Designing a minibinder against HslV

The target was the ATP-dependent protease subunit HslV from Leptospira biflexa serovar Patoc.

Target sequence: METIHATTILSVRKNGKIAVGGDGQVSMGNTVMKHTAKKVRRLYNGKVIAGFAGSAADAFTLFELFEKKLIEHGGSVSRAAVELAREWRMDRMLRRLEALLIVCDANESFLISGTGDVISPDDGVLAIGSGGNFALSAARALVENTDLDPKEIITKAMNITADICIYTNHNLVIEEL

Starting binder: SIDLRREVDFAGLPPRARHRVRNAVDFFGIEAEERDGRLYLRWEGPPEEPPFPVIDRILAEAAAQ

Predicted complex (target, then binder):
Amino acid sequence: METIHATTILSVRKNGKIAVGGDGQVSMGNTVMKHTAKKVRRLYNGKVIAGFAGSAADAFTLFELFEKKLIEHGGSVSRAAVELAREWRMDRMLRRLEALLIVCDANESFLISGTGDVISPDDGVLAIGSGGNFALSAARALVENTDLDPKEIITKAMNITADICIYTNHNLVIEEL
Amino acid sequence: SIDLRREVDFAGLPPRARHRVRNAVDFFGIEAEERDGRLYLRWEGPPEEPPFPVIDRILAEAAAQ
């Protein structure tokens, strides 16, 4: 049984700077269906960056809801993330949606899941998707051992990931605040 | 991949619904041309992830207001 994968998102926060990167590949089983997908978006008048792994249609639904929560909570990413995770877990129709989200503003980053998880990173690094663990490992090493900024770290870590993960390509989109 | 098309009575939508449609068009990479108050949509992509159910939901929610 084949599923469609939107495959690797990496966020890095270091020295007061934040960036989020994603690759362009969409796969169905062993077939690459697209090379140029944009999995990282700006929300809330450009003040929030968000990325997704999973179905694009599901992510769109969740991002609309997330942005509504942002408006209701005065732009608070933490409050919006908690409220989204709660509604996502509790609503019967939303529970079936398959996605993982990373959301960031100038100050905070969170991973959000449909099981109620809202995770902030200990080390400023979050990653999701099929190549997520490869990207996470490379990014952590670069954060700890170099003076590179978040965009440079994402570029290097995602290119390493693309060389390892068959679901990740080198066509990166990177957004920063 | 497949090539899908849709027409929307765009001028007849409430402003919030028009905004939601534009956001979806941008999010999914849908080609859009606006003529005479109608929006002509074209999307090419994987057959398992067509975006038009999302557009149809937006339109249905607007009609129910």

All structures and rankings here were computed predictions of the interface, and none was checked by experiment.

The first design enlarged two aromatic residues in the binder's first helix with F27W and F28Y. F27 had rested against target R41, F52, A56, A59, F60 and F63, with a backbone hydrogen bond to R41, while binder F28 had covered target A56, A57 and F60. The design ranked lower than the starting binder, which remained the baseline. No reliable bound arrangement emerged. The larger ring or the added hydroxyl may have fitted this mostly nonpolar patch poorly, but their effects could not be separated.

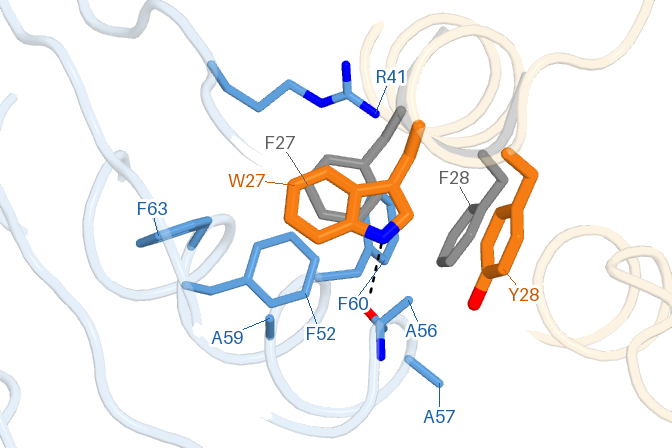
F27W and F28Y, with old side chains in gray, new ones in orange, and target residues including R41, F52, F60 and F63 in blue. These views use one predicted model apiece and draw its polar contacts as dashes; the text goes by what most predictions agree on, which may be fewer bonds.

R16E reversed a charge in the binder's first helix, where the arginine had made no persistent contact with the target. Predicted affinity increased, and this design became the baseline. The glutamate found no lasting partner either, so direct contacts did not explain the gain. A longer-range electrostatic effect was one possibility.

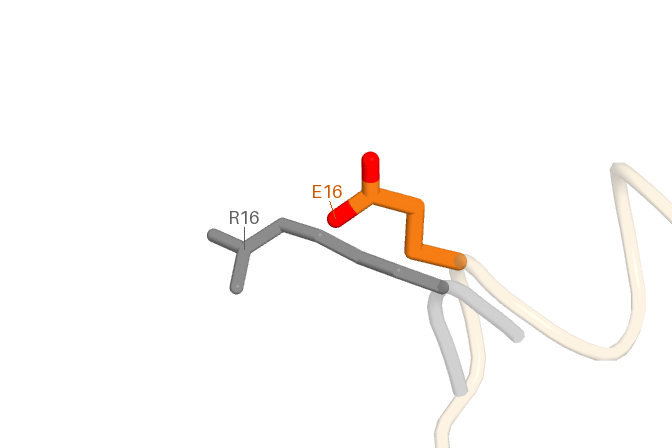
R16E, with no target residue near enough to be shown.

E49K reversed the charge of a binder loop residue that lay against target I4. The design ranked lower and was set aside. Lysine still touched I4, so the contacts offered no clear cause, although a positive charge may have suited the surroundings less well.

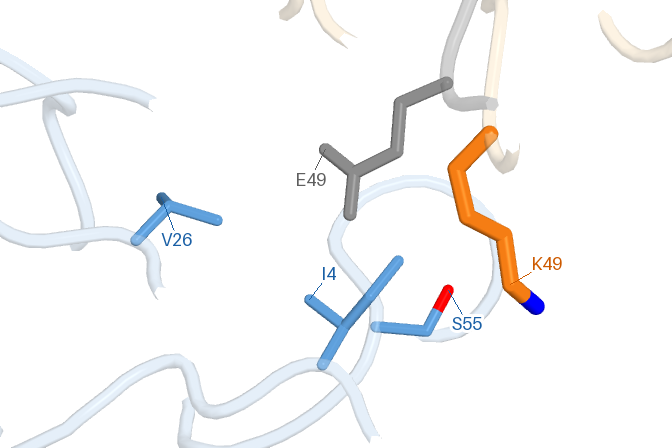
E49K beside target I4, V26 and S55.

F28V put a small branched side chain in place of the binder ring that covered target A56, A57 and F60. Predicted affinity decreased. Valine reached only A57, and elsewhere binder D26 lost its salt bridge to target R41 and binder I58 parted from target F60. Alanines leave room for a broad side chain to lie against a helix, and valine was probably too small to fill that space.

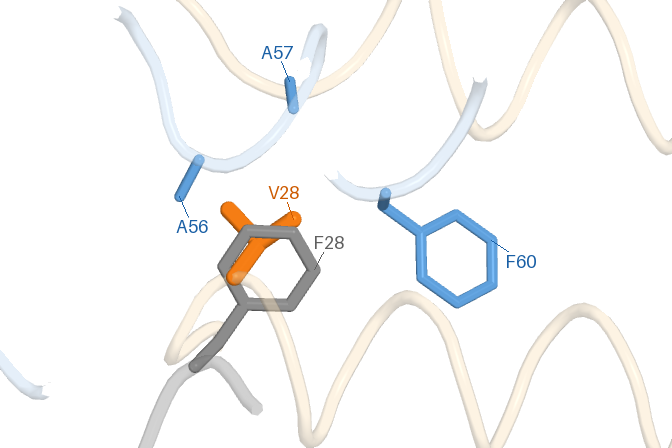
F28V facing target A56, A57 and F60.

P14S and P50D replaced two prolines in the binder's loops, neither of which had been in regular contact with the target. This design ranked far higher, and both mutations joined R16E in the baseline.

The new residues made no lasting contacts themselves, but the binder settled differently on the target. Binder D26 moved its salt bridge from target R41 to K38. Binder F27 exchanged its backbone hydrogen bond to target R41 for one to the backbone of K38, and drew away from target A59. Binder E31 gained a hydrogen bond to target H35. Since proline restricts the backbone, replacing one or both may have allowed this fit, though neither mutation could be credited alone.

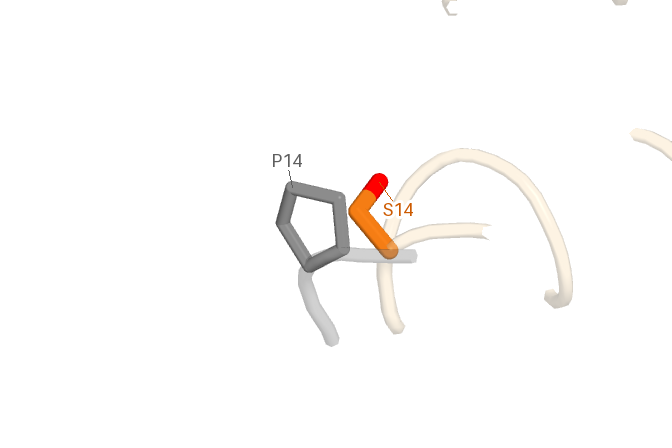
P14S, with no target residue close enough to appear.

The next design combined D26A and F27L. Binder D26 had formed the salt bridge with target K38, while binder F27 had bonded to the K38 backbone and nestled among target R41, F52, A56, F60 and F63. Predicted affinity decreased sharply from the new baseline. The binder could not be placed with confidence, leaving its new contacts unknown. Removing a charge pair and an aromatic ring together plausibly took too much from the centre of the interface.

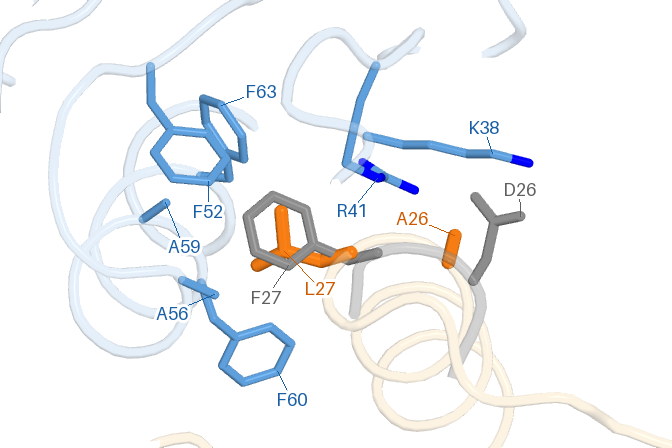
D26A and F27L with target residues including K38, R41, F52, F60 and F63.

R42E and I58R changed a binder strand residue that grazed target H35 and a second-helix residue that leaned on target F60. The pair ranked far lower. Binder E42 had no stable partner, while R58 kept the contact with target F60 and added a salt bridge to target E64. However, the binder shifted, losing both bonds to target K38 and the hydrogen bond from binder E31 to target H35. The new salt bridge apparently did not make up for these losses.

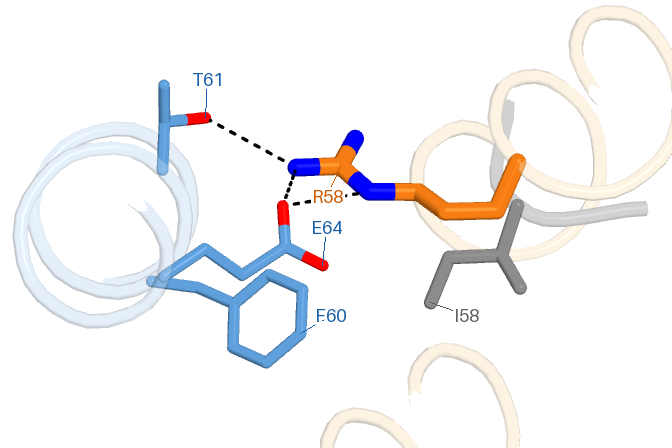
I58R near target F60, T61 and E64.

A24L enlarged a small residue in the binder's first helix that sat directly against target F60. A large decrease in predicted affinity followed. Leucine still touched F60, but the backbone bond of binder F27 returned from target K38 to R41, and binder E31 left target H35. The likely reason was crowding, with alanine allowing a close approach that leucine prevented.

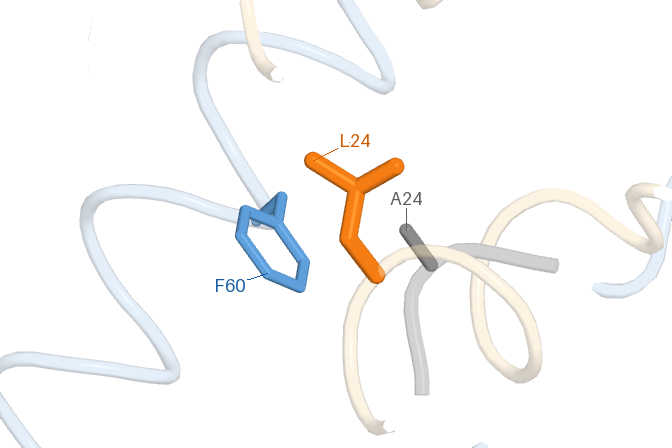
A24L against target F60.

I30E and E31H altered neighbouring binder residues. I30, in a loop, had no consistent target contact, whereas E31, on the second strand, lay against target K34 and H35 and hydrogen bonded to the latter. The design ranked much lower than the baseline. Neither new side chain engaged the target, both bonds to target K38 disappeared, and binder W43 lost its hydrogen bond to the backbone of target H35. Losing the glutamate at position 31 was a plausible cause, but a charge at position 30 could also have disturbed the binder's own packing.

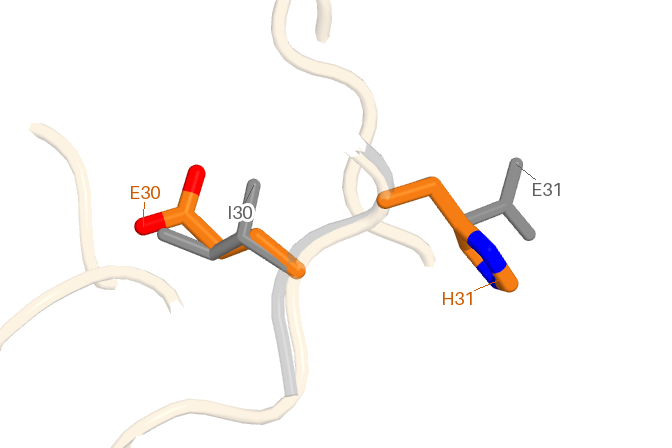
I30E and E31H, with the old binder superimposed on the new pose and no target residue near enough to draw.

E48M made a binder loop position nonpolar, replacing a glutamate that had no steady partner on the target. Predicted affinity decreased. Methionine reached target M28, and binder E49 gained a salt bridge to target K34, but the binder moved and gave up its bonds to target K38 and the bond between binder E31 and target H35. The added contact may have drawn it away from a better arrangement.

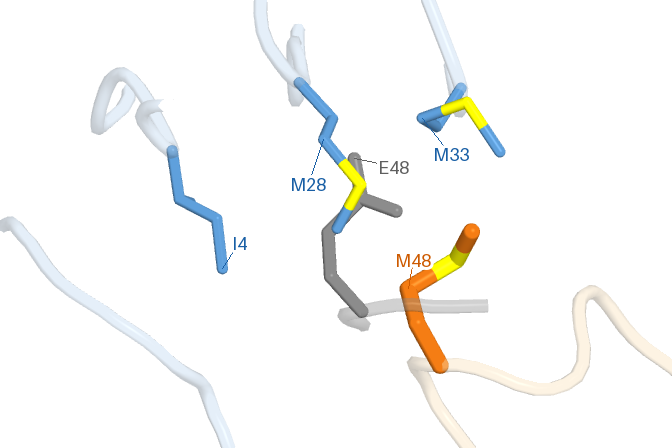
E48M among target I4, M28 and M33.

N23V and D26E came together in the binder's first helix, where N23 had rested on target F60 and D26 had paired with target K38. This combination ranked far lower. Valine only brushed F60. Glutamate preserved the salt bridge, yet binder F27 lost its backbone bond to target K38 and binder E31 separated from target H35. Either valine's branched shape or glutamate's extra length could have displaced the helix, and conserving the charge was not sufficient.

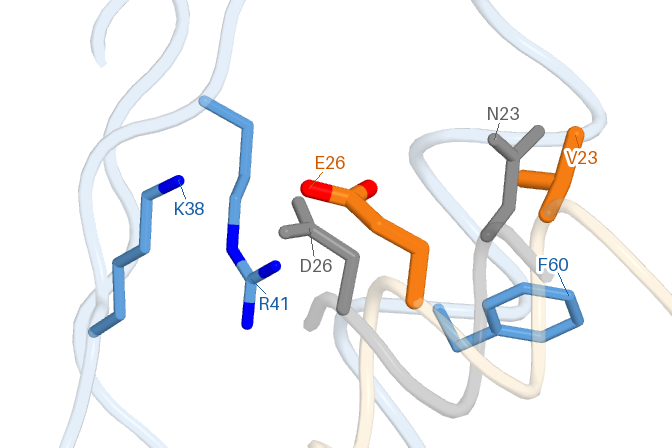
N23V and D26E with target K38, R41 and F60.

N23L changed only the binder asparagine that touched target F60. Predicted affinity decreased greatly. Leucine maintained that contact, but the binder slid, losing its bonds to target K38 and the hydrogen bond from binder E31 to target H35. Although leucine usually suits an aromatic neighbour, this position seemed to favor the compact, polar asparagine.

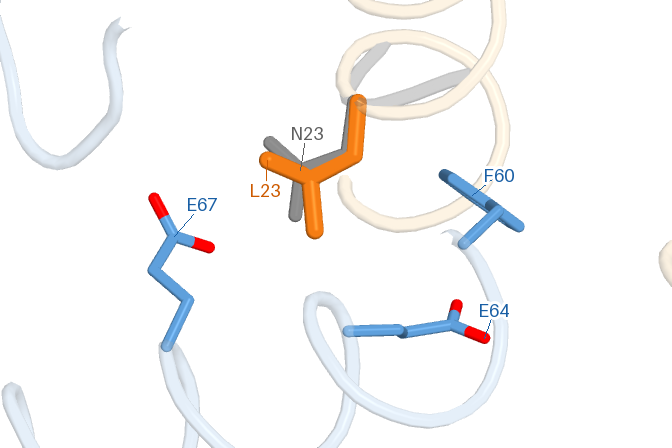
N23L near target F60, E64 and E67, with the old binder overlaid on the new pose.

V54A trimmed a residue in the binder's second helix that touched target A57 and F60. The design ranked lower. Alanine no longer reached A57 and scarcely met F60, and binder N23 also lost contact with that ring. Binder D26 gained a salt bridge to target R41, but the thinner nonpolar packing probably mattered more.

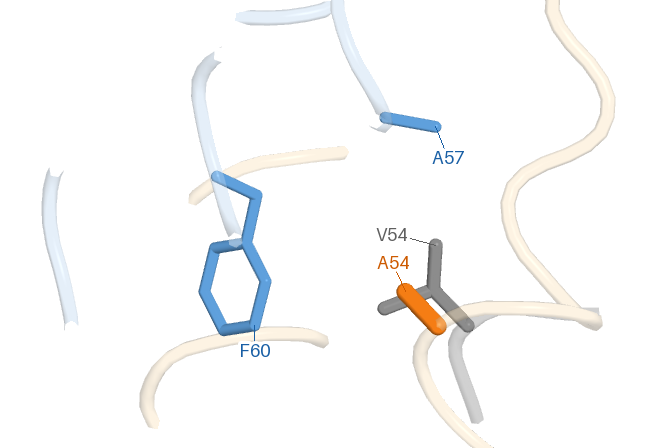
V54A opposite target A57 and F60.

D26A, now on its own, removed the binder carboxylate that paired with target K38. Predicted affinity decreased steeply. Alanine made no lasting contact, the backbone bond of binder F27 switched to target R41, and binder E31 came away from target H35. This isolated the aspartate's importance and suggested that its salt bridge helped hold the neighbouring contacts in register.

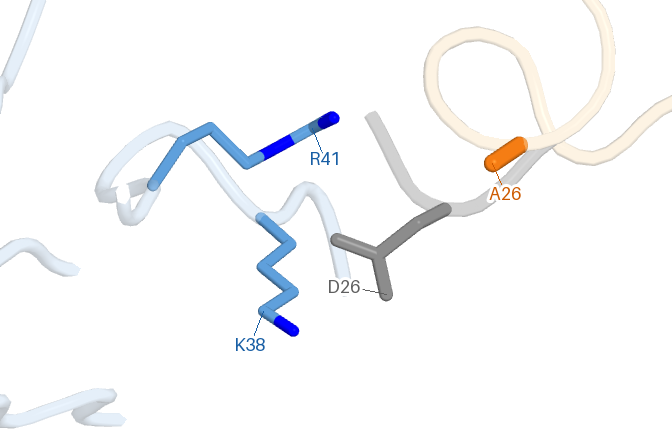
D26A beside target K38 and R41.

E49P placed a proline in a binder loop, at a residue that touched target H5 in the baseline. The result ranked far lower. Proline only skimmed target V26, binder D26 turned from target K38 back to R41, and binder E31 lost its bond to target H35. A stiffer loop may have been responsible. Because lysine had also ranked lower here, on an earlier baseline, losing the negative charge may have contributed as well.

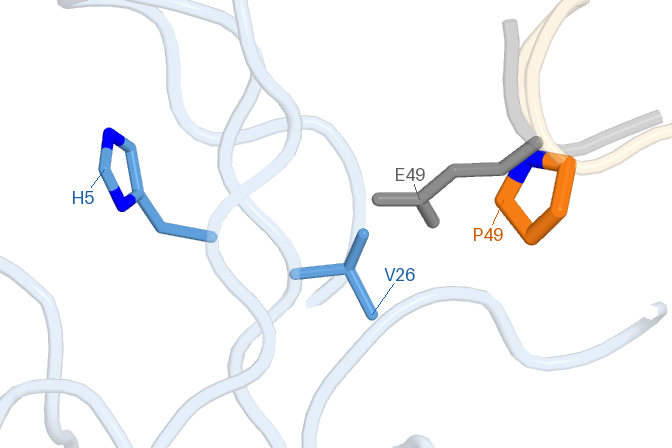
E49P with target H5 and V26.

N23R and R57D changed one residue in each binder helix. N23 had lain against target F60, and R57 had donated a hydrogen bond to target T61. Predicted affinity decreased by a wide margin. Binder R23 formed a salt bridge with target E67, while the short D57 had no stable contact. The bonds to target K38 were lost again, as was the bond from binder E31 to target H35. The new charge pair, the missing hydrogen bond, or both may have moved the binder.

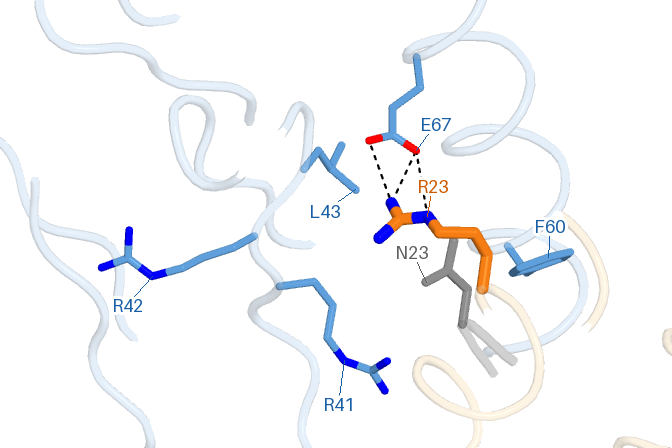
N23R with target R41, R42, L43, F60 and E67.

E48F put an aromatic ring in place of the binder loop glutamate that had no regular target contact. The design ranked lower. Phenylalanine settled against target I4, V26, M28 and M33, a chemically suitable nonpolar patch. As with methionine, though, the binder shifted and lost its bonds to target K38 and the bond between binder E31 and target H35. Both variants suggested that reaching this patch cost more than it returned.

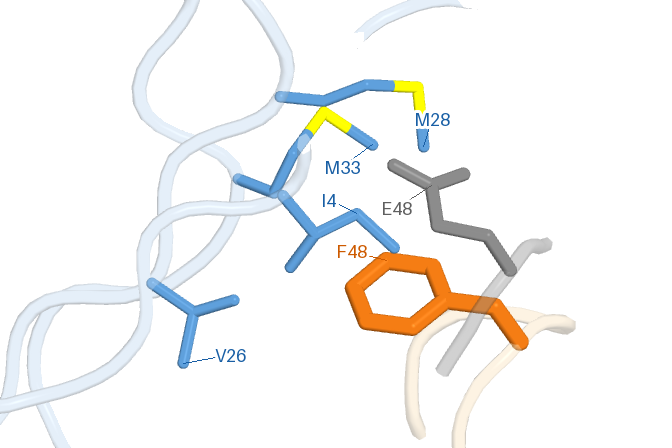
E48F among target I4, V26, M28 and M33.

F27L and V54M reshaped the binder's nonpolar face. F27 had contacted target R41, F52, A56, F60 and F63 and bonded to the K38 backbone, while binder V54 had touched target A57 and F60. There was a large decrease in predicted affinity. Leucine traded target A56 for A59 and lacked the backbone bond, and methionine kept only target F60. Binder N23 and F28 both lost contact with that ring, and binder D26 paired with target R41 instead of K38. Shape appeared to matter as well as hydrophobicity, though each mutation's share was unresolved.

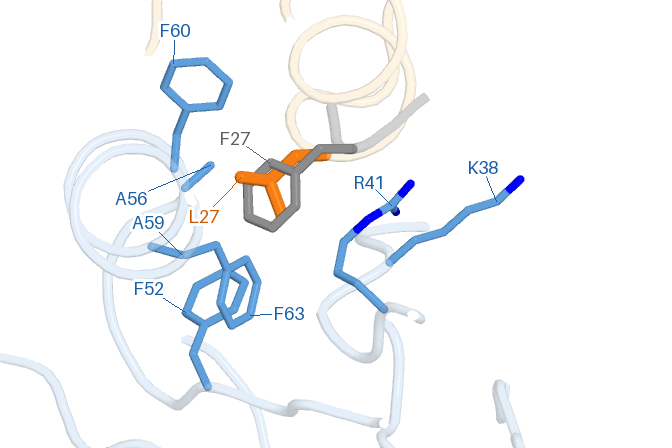
F27L with target residues including K38, R41, F52, F60 and F63.

The best design overall carried R16E, P14S and P50D. It ranked far higher than the starting binder, and its interface was predicted with confidence.

Final binder: SIDLRREVDFAGLSPEARHRVRNAVDFFGIEAEERDGRLYLRWEGPPEEDPFPVIDRILAEAAAQ

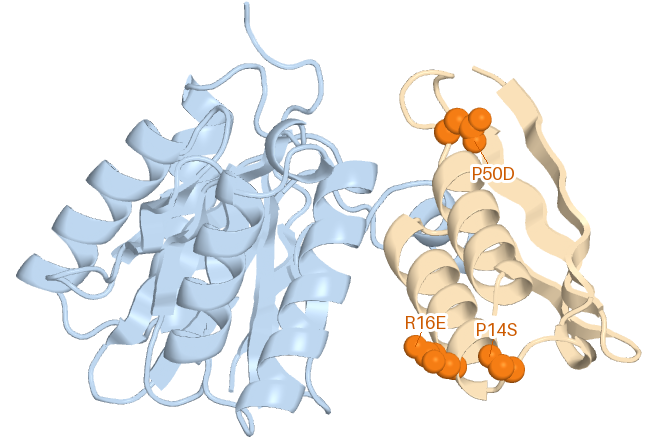
The final complex, with the target in pale blue, the binder in pale orange, and the side chains from P14S, R16E and P50D as orange spheres.

The predictions favored a binder that fitted closely around target F60. Phenylalanine at binder position 27 lay among target R41, F52, A56, F60 and F63, although it was never mutated alone, and another at 28 covered target A56, A57 and F60. Around them, the preferred binder residues were a small alanine at 24, a compact asparagine at 23 and a valine at 54, with I58 completing the nonpolar contact.

Polar contacts appeared to set the binder's position. The favored arrangement paired an aspartate at binder position 26 with target K38, joined the backbones of binder F27 and target K38, and placed binder E31 and W43 against target H35. It also retained a salt bridge from binder R20 to target E64 and a hydrogen bond from binder R57 to target T61. Elsewhere on the binder, the predictions favored glutamate at 16, 48 and 49, and serine at 14 together with aspartate at 50.

The binder changes to avoid, by these predictions, were extra bulk at 24, smaller side chains at 28 or 54, leucine at 23, loss of the acid at 26, large nonpolar residues at 48, and lysine or proline at 49. Designs that gained a salt bridge or a nonpolar contact while giving up the bonds to target K38 and H35 consistently ranked lower.